The binder covers a face of β-sheet on a nuclear transport factor 2 family protein from Mesorhizobium, along with neighbouring helices and loops. This surface mixes aromatic and aliphatic side chains with exposed backbone, polar groups and charges. All structures and binding effects described here are computed predictions, not laboratory measurements.

Target sequence: MENLQRKLHMTPQECSRIVKLLEAARINDWDRFKALSDGDFANDQSMREQFDGSRLIIDYDRINLEQQFGFGVNSDGFRLITGRLVPRDDQRQHVILTIYSKNLNDGTFISVWTFHEDLDVSSI

Starting nanobody (VHH): EVQLVESGGGLVQAGGSLRLSCAASGSISGIYLAGWYRQAPGKQRVVVASIASSGTTNYSNSVKGRFTISRDNAKNTVYLQMNSLKPEDTAVYYCWLFDSDYFLYWGQGTQVTVSS

Numbering is sequential along each chain, not by an antibody scheme. Mutations are always in the binder, and each variant is made from and compared with the baseline, the best design up to that point.

## Variant 1: CDR3

Y102N+F103G+L104A shrinks three side chains. Tyr102 lies against target Gln68, Phe69, Gly70 and Arg84, Phe103 against target Asn3 and Arg6, and Leu104 against target Phe71, Gly72 and Leu80. In the calculations, the change appears to compromise binding severely. No reliable binding mode emerges, probably because so much packing surface disappears at once.

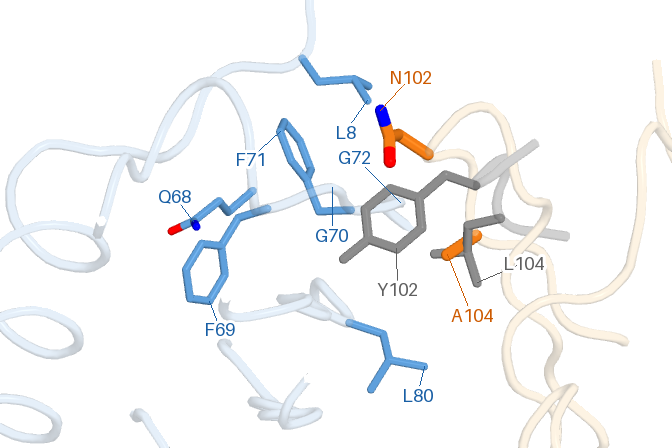
Y102N+L104A near target Gln68, Phe71 and Leu80, with old side chains in gray, new ones in orange and target residues in blue. Each close-up shows one of several predicted models, with close polar atoms joined by dashes; the text follows the consensus of the predictions, so the two can differ.

## Variant 2: CDR1 and CDR2

Y32M+A52S+T56F replaces Tyr32, which contacts target Arg84 and Ile96; Ala52, which grazes target Asp118; and Thr56, which meets target His116 and hydrogen-bonds to the Leu119 backbone. Predicted binding improves, and the variant becomes the baseline. Met32 keeps the Arg84 contact, Ser52 hydrogen-bonds to Asp118, and Phe56 rests on His116. The added hydroxyl and ring may both help, but their effects are not separated.

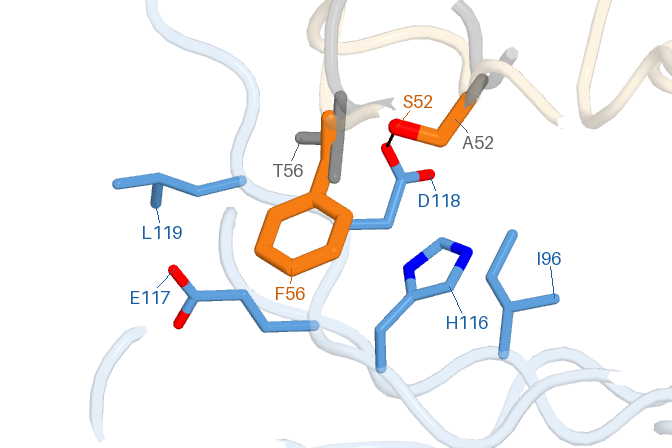
T56F+A52S near target His116, Asp118 and Leu119.

## Variant 3: CDR2 and CDR3

F56L+F98W+F103K alters Phe56 on target His116, Phe98 on target Phe71, Leu80, Ile81 and Thr82, and Phe103 on target Arg6. Predicted affinity drops sharply, and the binder cannot be placed with confidence. Tryptophan may crowd the sheet, or lysine may be repelled by Arg6.

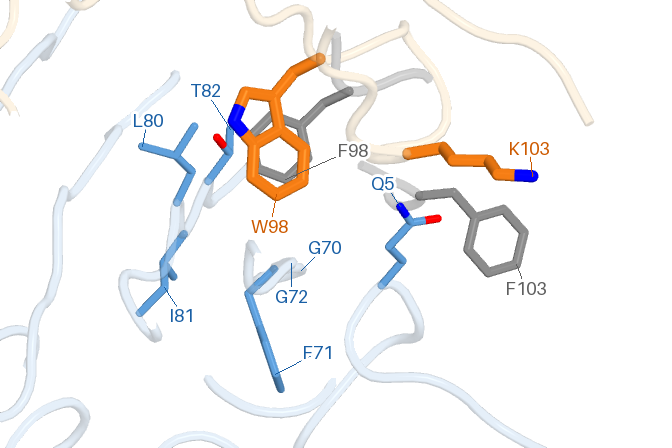
F98W+F103K near target Gln5, Phe71, Leu80 and Thr82.

## Variant 4: CDR2 and CDR3

S52H+L104T changes Ser52, which hydrogen-bonds to target Asp118, and Leu104, which covers target Phe71, Gly72 and Leu80. The pair renders the binder much less potent in the model, with no dependable pose. Histidine may be too large beside Asp118, while threonine offers the sheet less nonpolar surface.

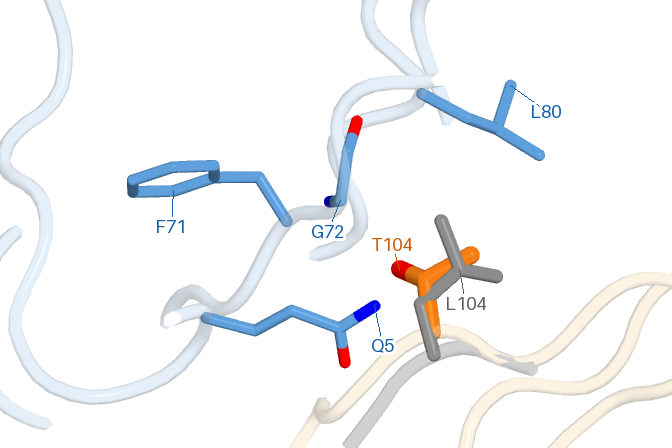
L104T laid onto the earlier design's pose, near target Phe71, Gly72 and Leu80.

## Variant 5: CDR2 and CDR3

S52R+F98N+D101E replaces Ser52 at target Asp118, Phe98 on the sheet around target Leu80, and Asp101, which has no stable partner. Computed binding appears to suffer heavily, and the pose is unresolved. Arginine complements Asp118 in charge but may not fit, and asparagine gives up an aromatic contact.

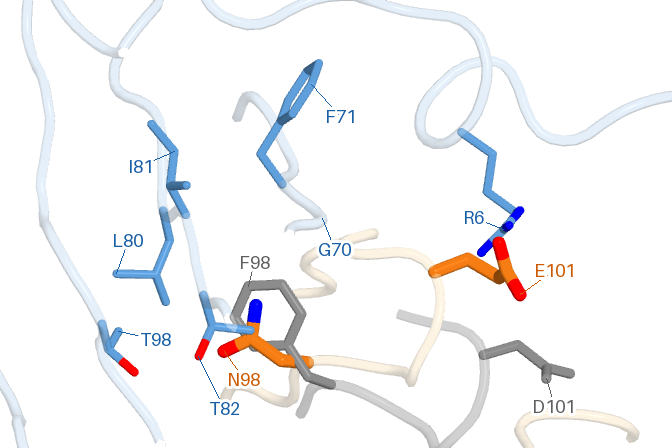
F98N+D101E laid onto the earlier design's pose, near target Phe71, Leu80 and Thr82.

## Variant 6: CDR3

D101P+Y102K changes the unengaged Asp101 and its neighbour Tyr102, which spans target Gln68 to Gly70, Gly83 and Arg84. Predicted binding is greatly reduced, without a settled pose. Lysine would bring a positive charge near Arg84, and proline could distort the loop.

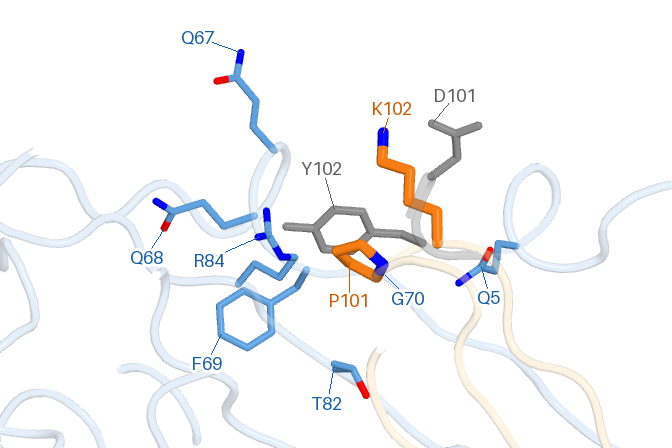
Y102K+D101P near target Gln68, Phe69 and Arg84.

## Variant 7: all three CDRs

L33D+S52T+Y102E mutates Leu33 on target Thr98, Ser52 at target Asp118, and Tyr102 between target Gln68 and Arg84. Modelled affinity falls steeply, and no convincing complex forms. Glutamate could pair with Arg84, but the variant trades two packing side chains for charges that are probably costly to bury.

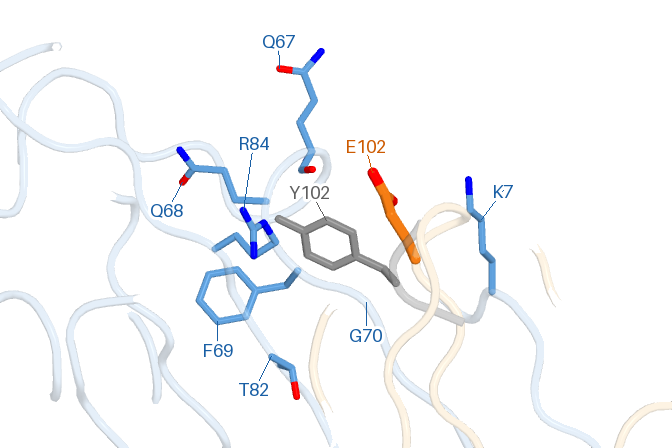
Y102E near target Gln68, Phe69 and Arg84.

## Variant 8: CDR3

L104Y replaces the leucine that covers target Phe71, Gly72 and Leu80 and hydrogen-bonds through its backbone to target Gln5. The mutation makes the binder more potent in the prediction and is carried forward. Tyr104 retains the packing and also reaches target Thr82, forming a hydrogen bond. Binder Phe98 moves off Phe71, Leu80 and Ile81 toward target Gly70. Tyrosine probably suits this site because its ring covers nonpolar surface while its hydroxyl finds a polar partner.

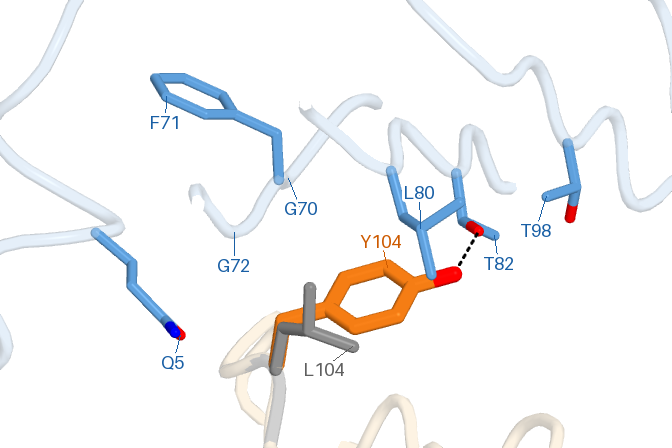
L104Y near target Phe71, Gly72, Leu80 and Thr82.

## Variant 9: CDR2 and CDR3

N58D+Y105R changes Asn58, hydrogen-bonded to target Ser46 and Gln50, and Tyr105, which makes no persistent target contact. In the calculations, binding appears to weaken greatly, and the binder's position is uncertain. Aspartate lacks the side-chain hydrogen-bond donor of asparagine, though an effect of Arg105 on the loop is also possible.

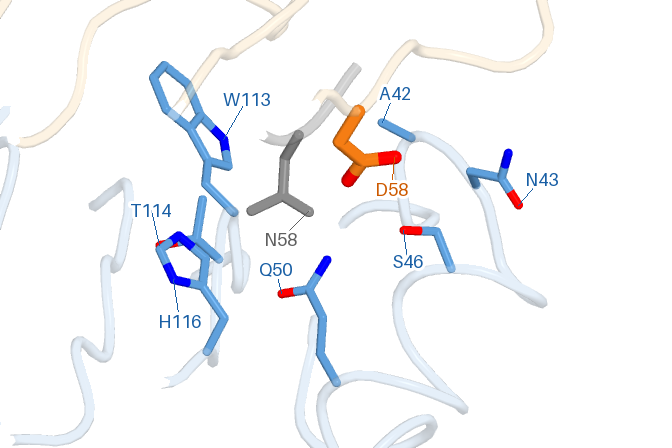
N58D near target Ser46, Gln50 and Trp113.

## Variant 10: CDR1

M32I+L33I replaces Met32, on target Arg84 and Ile96, and Leu33, also on target Ile96. Predicted binding improves, making this the baseline. Ile32 touches Arg84, while Ile33 contacts target Ile96 and Thr114. Binder Ser54 gains backbone hydrogen bonds to target Asp118 and Leu119, although binder Arg45 loses its bond to target Tyr100. The β-branched side chains may steady CDR1 and the adjacent CDR2.

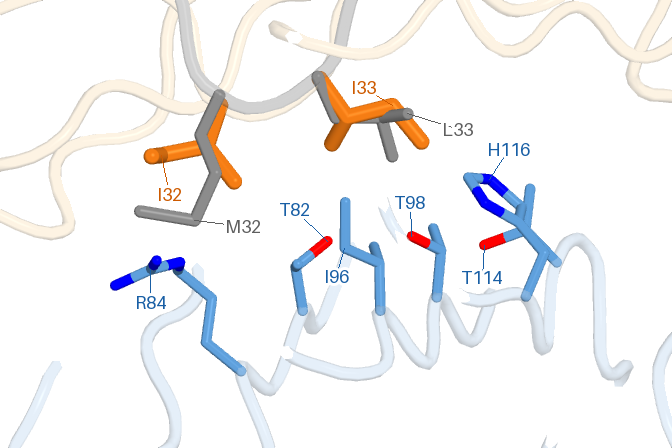
L33I+M32I near target Arg84, Ile96 and Thr114.

## Variant 11: CDR1 and CDR2

I33Q+G55R mutates Ile33, on target Ile96 and Thr114, and Gly55, which only brushes target Asp120. Computed affinity goes down markedly. Gln33 hydrogen-bonds to target Thr98, while Arg55 hardly engages Asp120. The binder shifts, losing the bond from its Ser52 to target Asp118 and framework packing on target Tyr100 and Trp113. The new polar contact apparently cannot repay these losses.

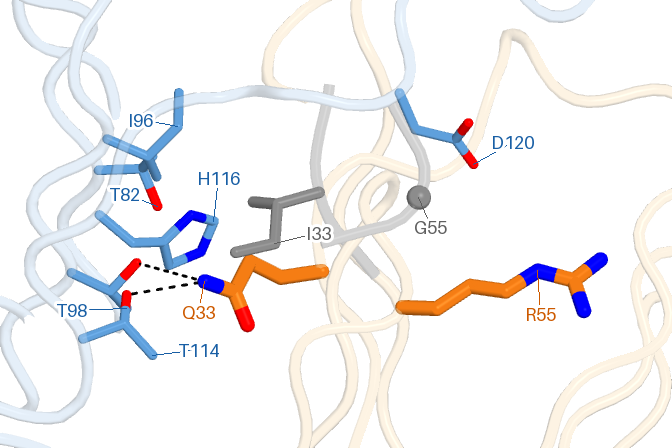
I33Q+G55R near target Ile96, Thr98, Thr114 and Asp120.

## Variant 12: CDR2 and CDR3

Y59T+F98Y+Y104L changes Tyr59, which skims target Asn43; Phe98, on target Gly70 and Thr82; and Tyr104, on target Phe71, Gly72 and Leu80 to Thr82. The combination leaves the binder far less potent in the model. Thr59 hydrogen-bonds through its backbone to Asn43, and Tyr98 bonds to the Gly70 backbone. Leu104, however, reaches only Gly72 and Leu80, and its reduced coverage may outweigh both new bonds.

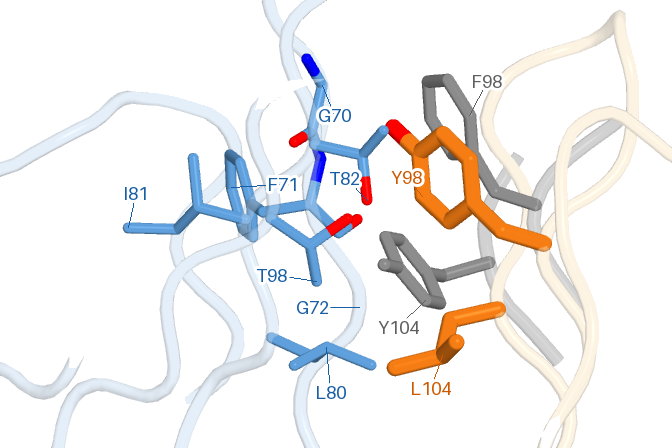
Y104L+F98Y near target Gly70, Gly72, Leu80 and Thr82.

## Variant 13: CDR3

Y104L alone removes the tyrosine that spans target Phe71, Gly72, Leu80 and Ile81 and hydrogen-bonds to target Thr82. The reversion appears to compromise computed binding severely. Leu104 again touches only Gly72 and Leu80, and binder Phe98 returns to Phe71, Leu80 and Ile81 without making up the loss. This supports a direct role for Tyr104 and could by itself explain variant 12.

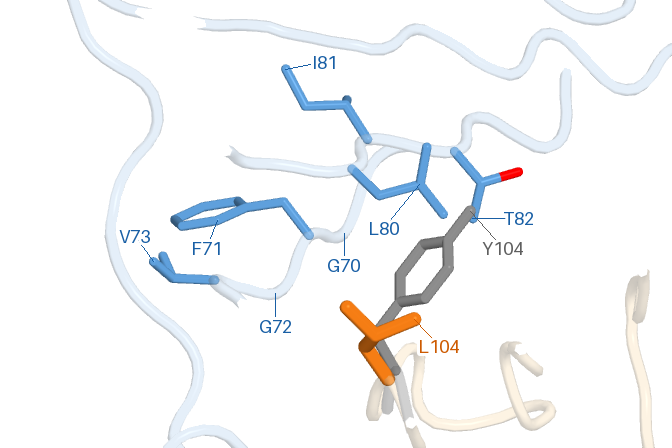
Y104L near target Phe71, Gly72, Leu80 and Thr82.

## Variant 14: CDR2 and CDR3

N58Q+D101G+F103D replaces Asn58, here hydrogen-bonded to target Gln50 and His116, along with Asp101 and Phe103, which only graze target Lys7 and Asn3, respectively. Predicted binding improves, and all three mutations enter the baseline. Gln58 lies against target Ala42, Trp113 and Thr114 and bonds to the Trp113 backbone, while Gly101 and Asp103 have no lasting partners. Binder Tyr37 gains hydrogen bonds to target Asn74 and Asp76, and binder Gln44 to target Lys102, though some packing elsewhere is lost. Glutamine's longer reach is a plausible cause, but altered CDR3 flexibility or charge could contribute.

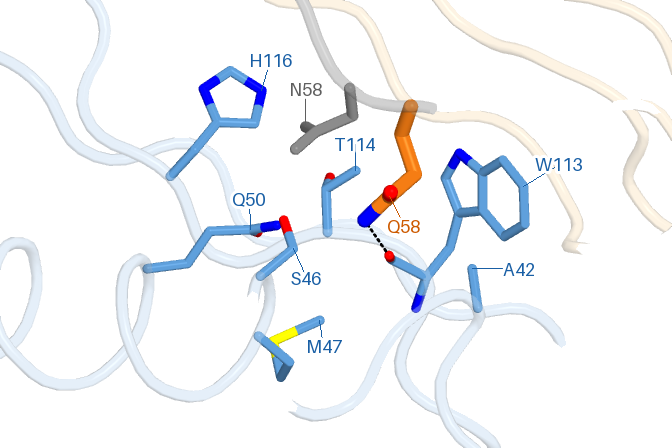
N58Q near target Ala42, Trp113 and Thr114.

## Variant 15: CDR2

F56Y adds a hydroxyl to the ring resting on target Gln50 and His116. Predicted affinity is essentially flat, so Phe56 stays. Tyr56 hydrogen-bonds to Gln50 and contacts target His116 and Leu119. The new bond may merely offset the cost of removing water from the polar groups.

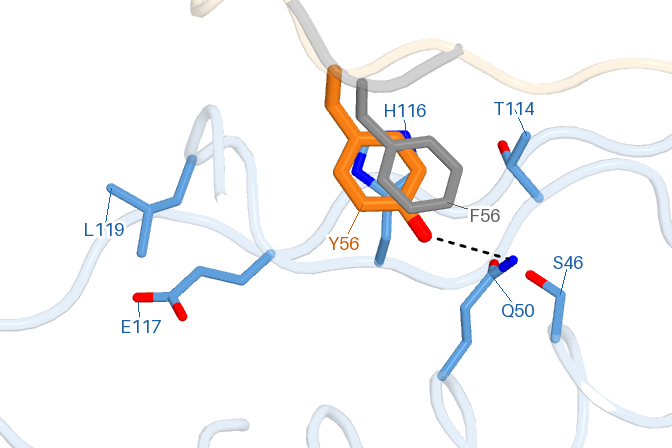
F56Y near target Gln50, His116 and Leu119.

## Variant 16: CDR2 and CDR3

Y59T+F98R alters Tyr59, in marginal contact with target Ala42 and Trp113, and Phe98, seated on target Gly70 and Thr82. The pair renders the binder far less potent in the prediction, with no trustworthy pose. Burying arginine against the sheet is a likely penalty, although Thr59 is not tested alone.

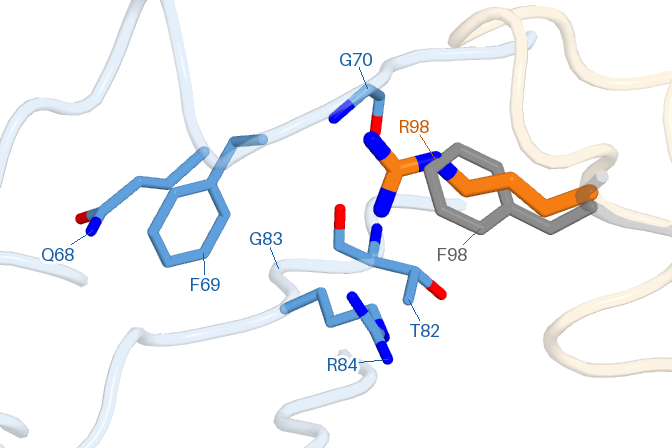
F98R laid onto the earlier design's pose, near target Gly70, Thr82 and Arg84.

## Variant 17: CDR2 and CDR3

S53Q+Y104E replaces Ser53, hydrogen-bonded to target Asp118, and Tyr104, which covers the patch around target Phe71, Leu80 and Thr82. In the calculations, binding appears to deteriorate sharply, and no clear pose remains. A carboxylate probably suits this largely nonpolar patch poorly, and glutamine may overshoot Asp118.

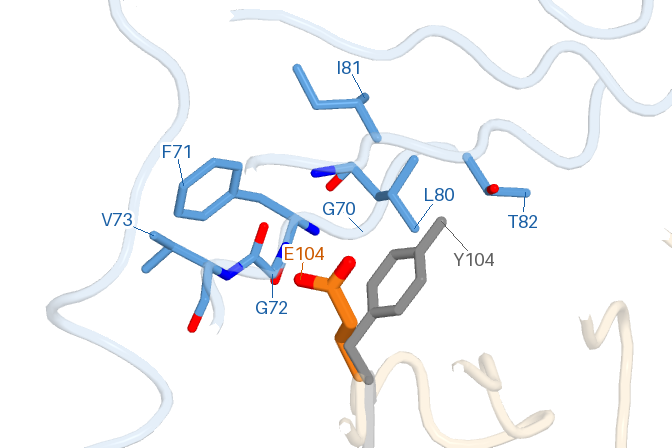
Y104E laid onto the earlier design's pose, near target Phe71, Leu80 and Thr82.

## Variant 18: CDR3

W96I replaces the binder tryptophan that rests on target Leu80. Predicted binding is strongly reduced, and the complex is no longer modelled reliably. Hydrophobicity alone seems insufficient here: the broad indole may fill space against Leu80, support the base of CDR3, or both.

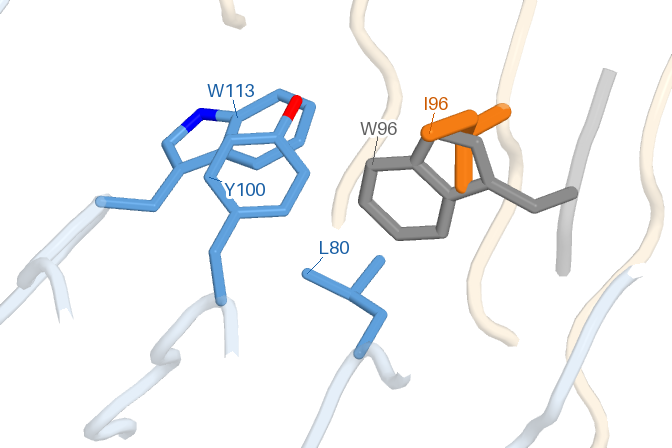
W96I near target Leu80, Tyr100 and Trp113.

## Variant 19: CDR2 and CDR3

Q58N+Y102W+Y104L changes Gln58 at target Trp113, Tyr102 on target Gln68, Phe69 and Arg84, and Tyr104 around target Leu80 and Thr82. Computed affinity falls substantially. Asn58 bonds to target Ser46, Trp102 extends to target Thr82 and Gly83, and Leu104 retains only target Gly72 and Leu80. The binder shifts, and its Tyr37 and Arg45 lose hydrogen bonds to target Asp76. Since Y104L is damaging alone, the other two mutations cannot be judged.

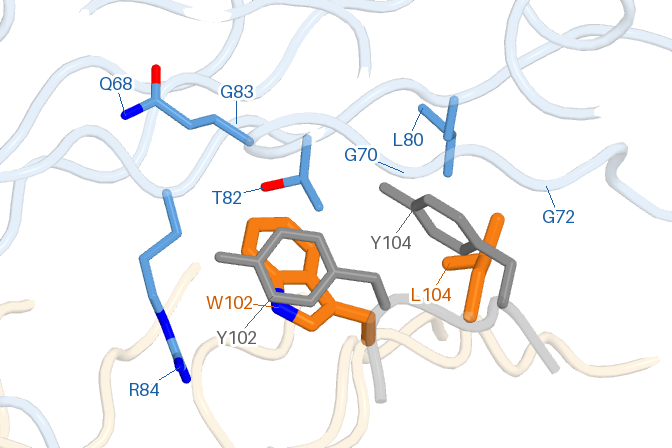
Y102W+Y104L near target Gln68, Leu80, Thr82 and Arg84.

## Overall design and target preferences

The best design is variant 14, which carries Y32I+L33I+A52S+T56F+N58Q+D101G+F103D+L104Y relative to the start. It is predicted to bind far better than the starting nanobody, with a confidently modelled interface.

Final sequence: EVQLVESGGGLVQAGGSLRLSCAASGSISGIIIAGWYRQAPGKQRVVVASISSSGFTQYSNSVKGRFTISRDNAKNTVYLQMNSLKPEDTAVYYCWLFDSGYDYYWGQGTQVTVSS

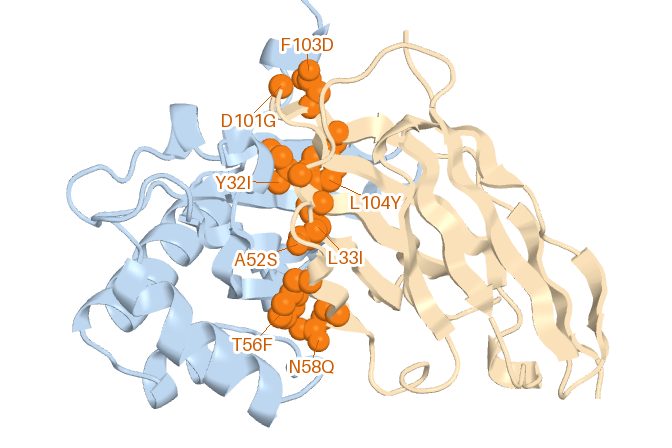
The whole final complex, with the target in pale blue, the binder in pale orange and side chains that differ from the start as orange spheres.

The predictions favor aromatic coverage of the sheet around target Phe71, Gly72, Leu80 and Thr82. The clearest preferences, each isolated by a single mutation, are binder Tyr104, which combines packing with a hydrogen bond, and binder Trp96. Phe98 and Tyr102 extend this coverage toward target Gly70 and Arg84, although their replacements are tested only in combinations.

Around that core, the favored design places small hydroxyl side chains at binder positions 52 to 54 against target Asp118, phenylalanine or tyrosine at 56 against target His116, glutamine at 58 against target Trp113, and isoleucines at 32 and 33 on the sheet. Framework Tyr37, Arg45, Val47 and Trp106, never mutated, together engage target Asp76, Phe78 and Trp113. Binder positions 101 and 103 need no steady target contact.

The predictions argue against shrinking the aromatic side chains at binder positions 96 and 104. Less directly, they disfavor charges at 33, 98, 102 and 104, side chains larger than serine at 52 and 53, and trading established packing for an extra hydrogen bond.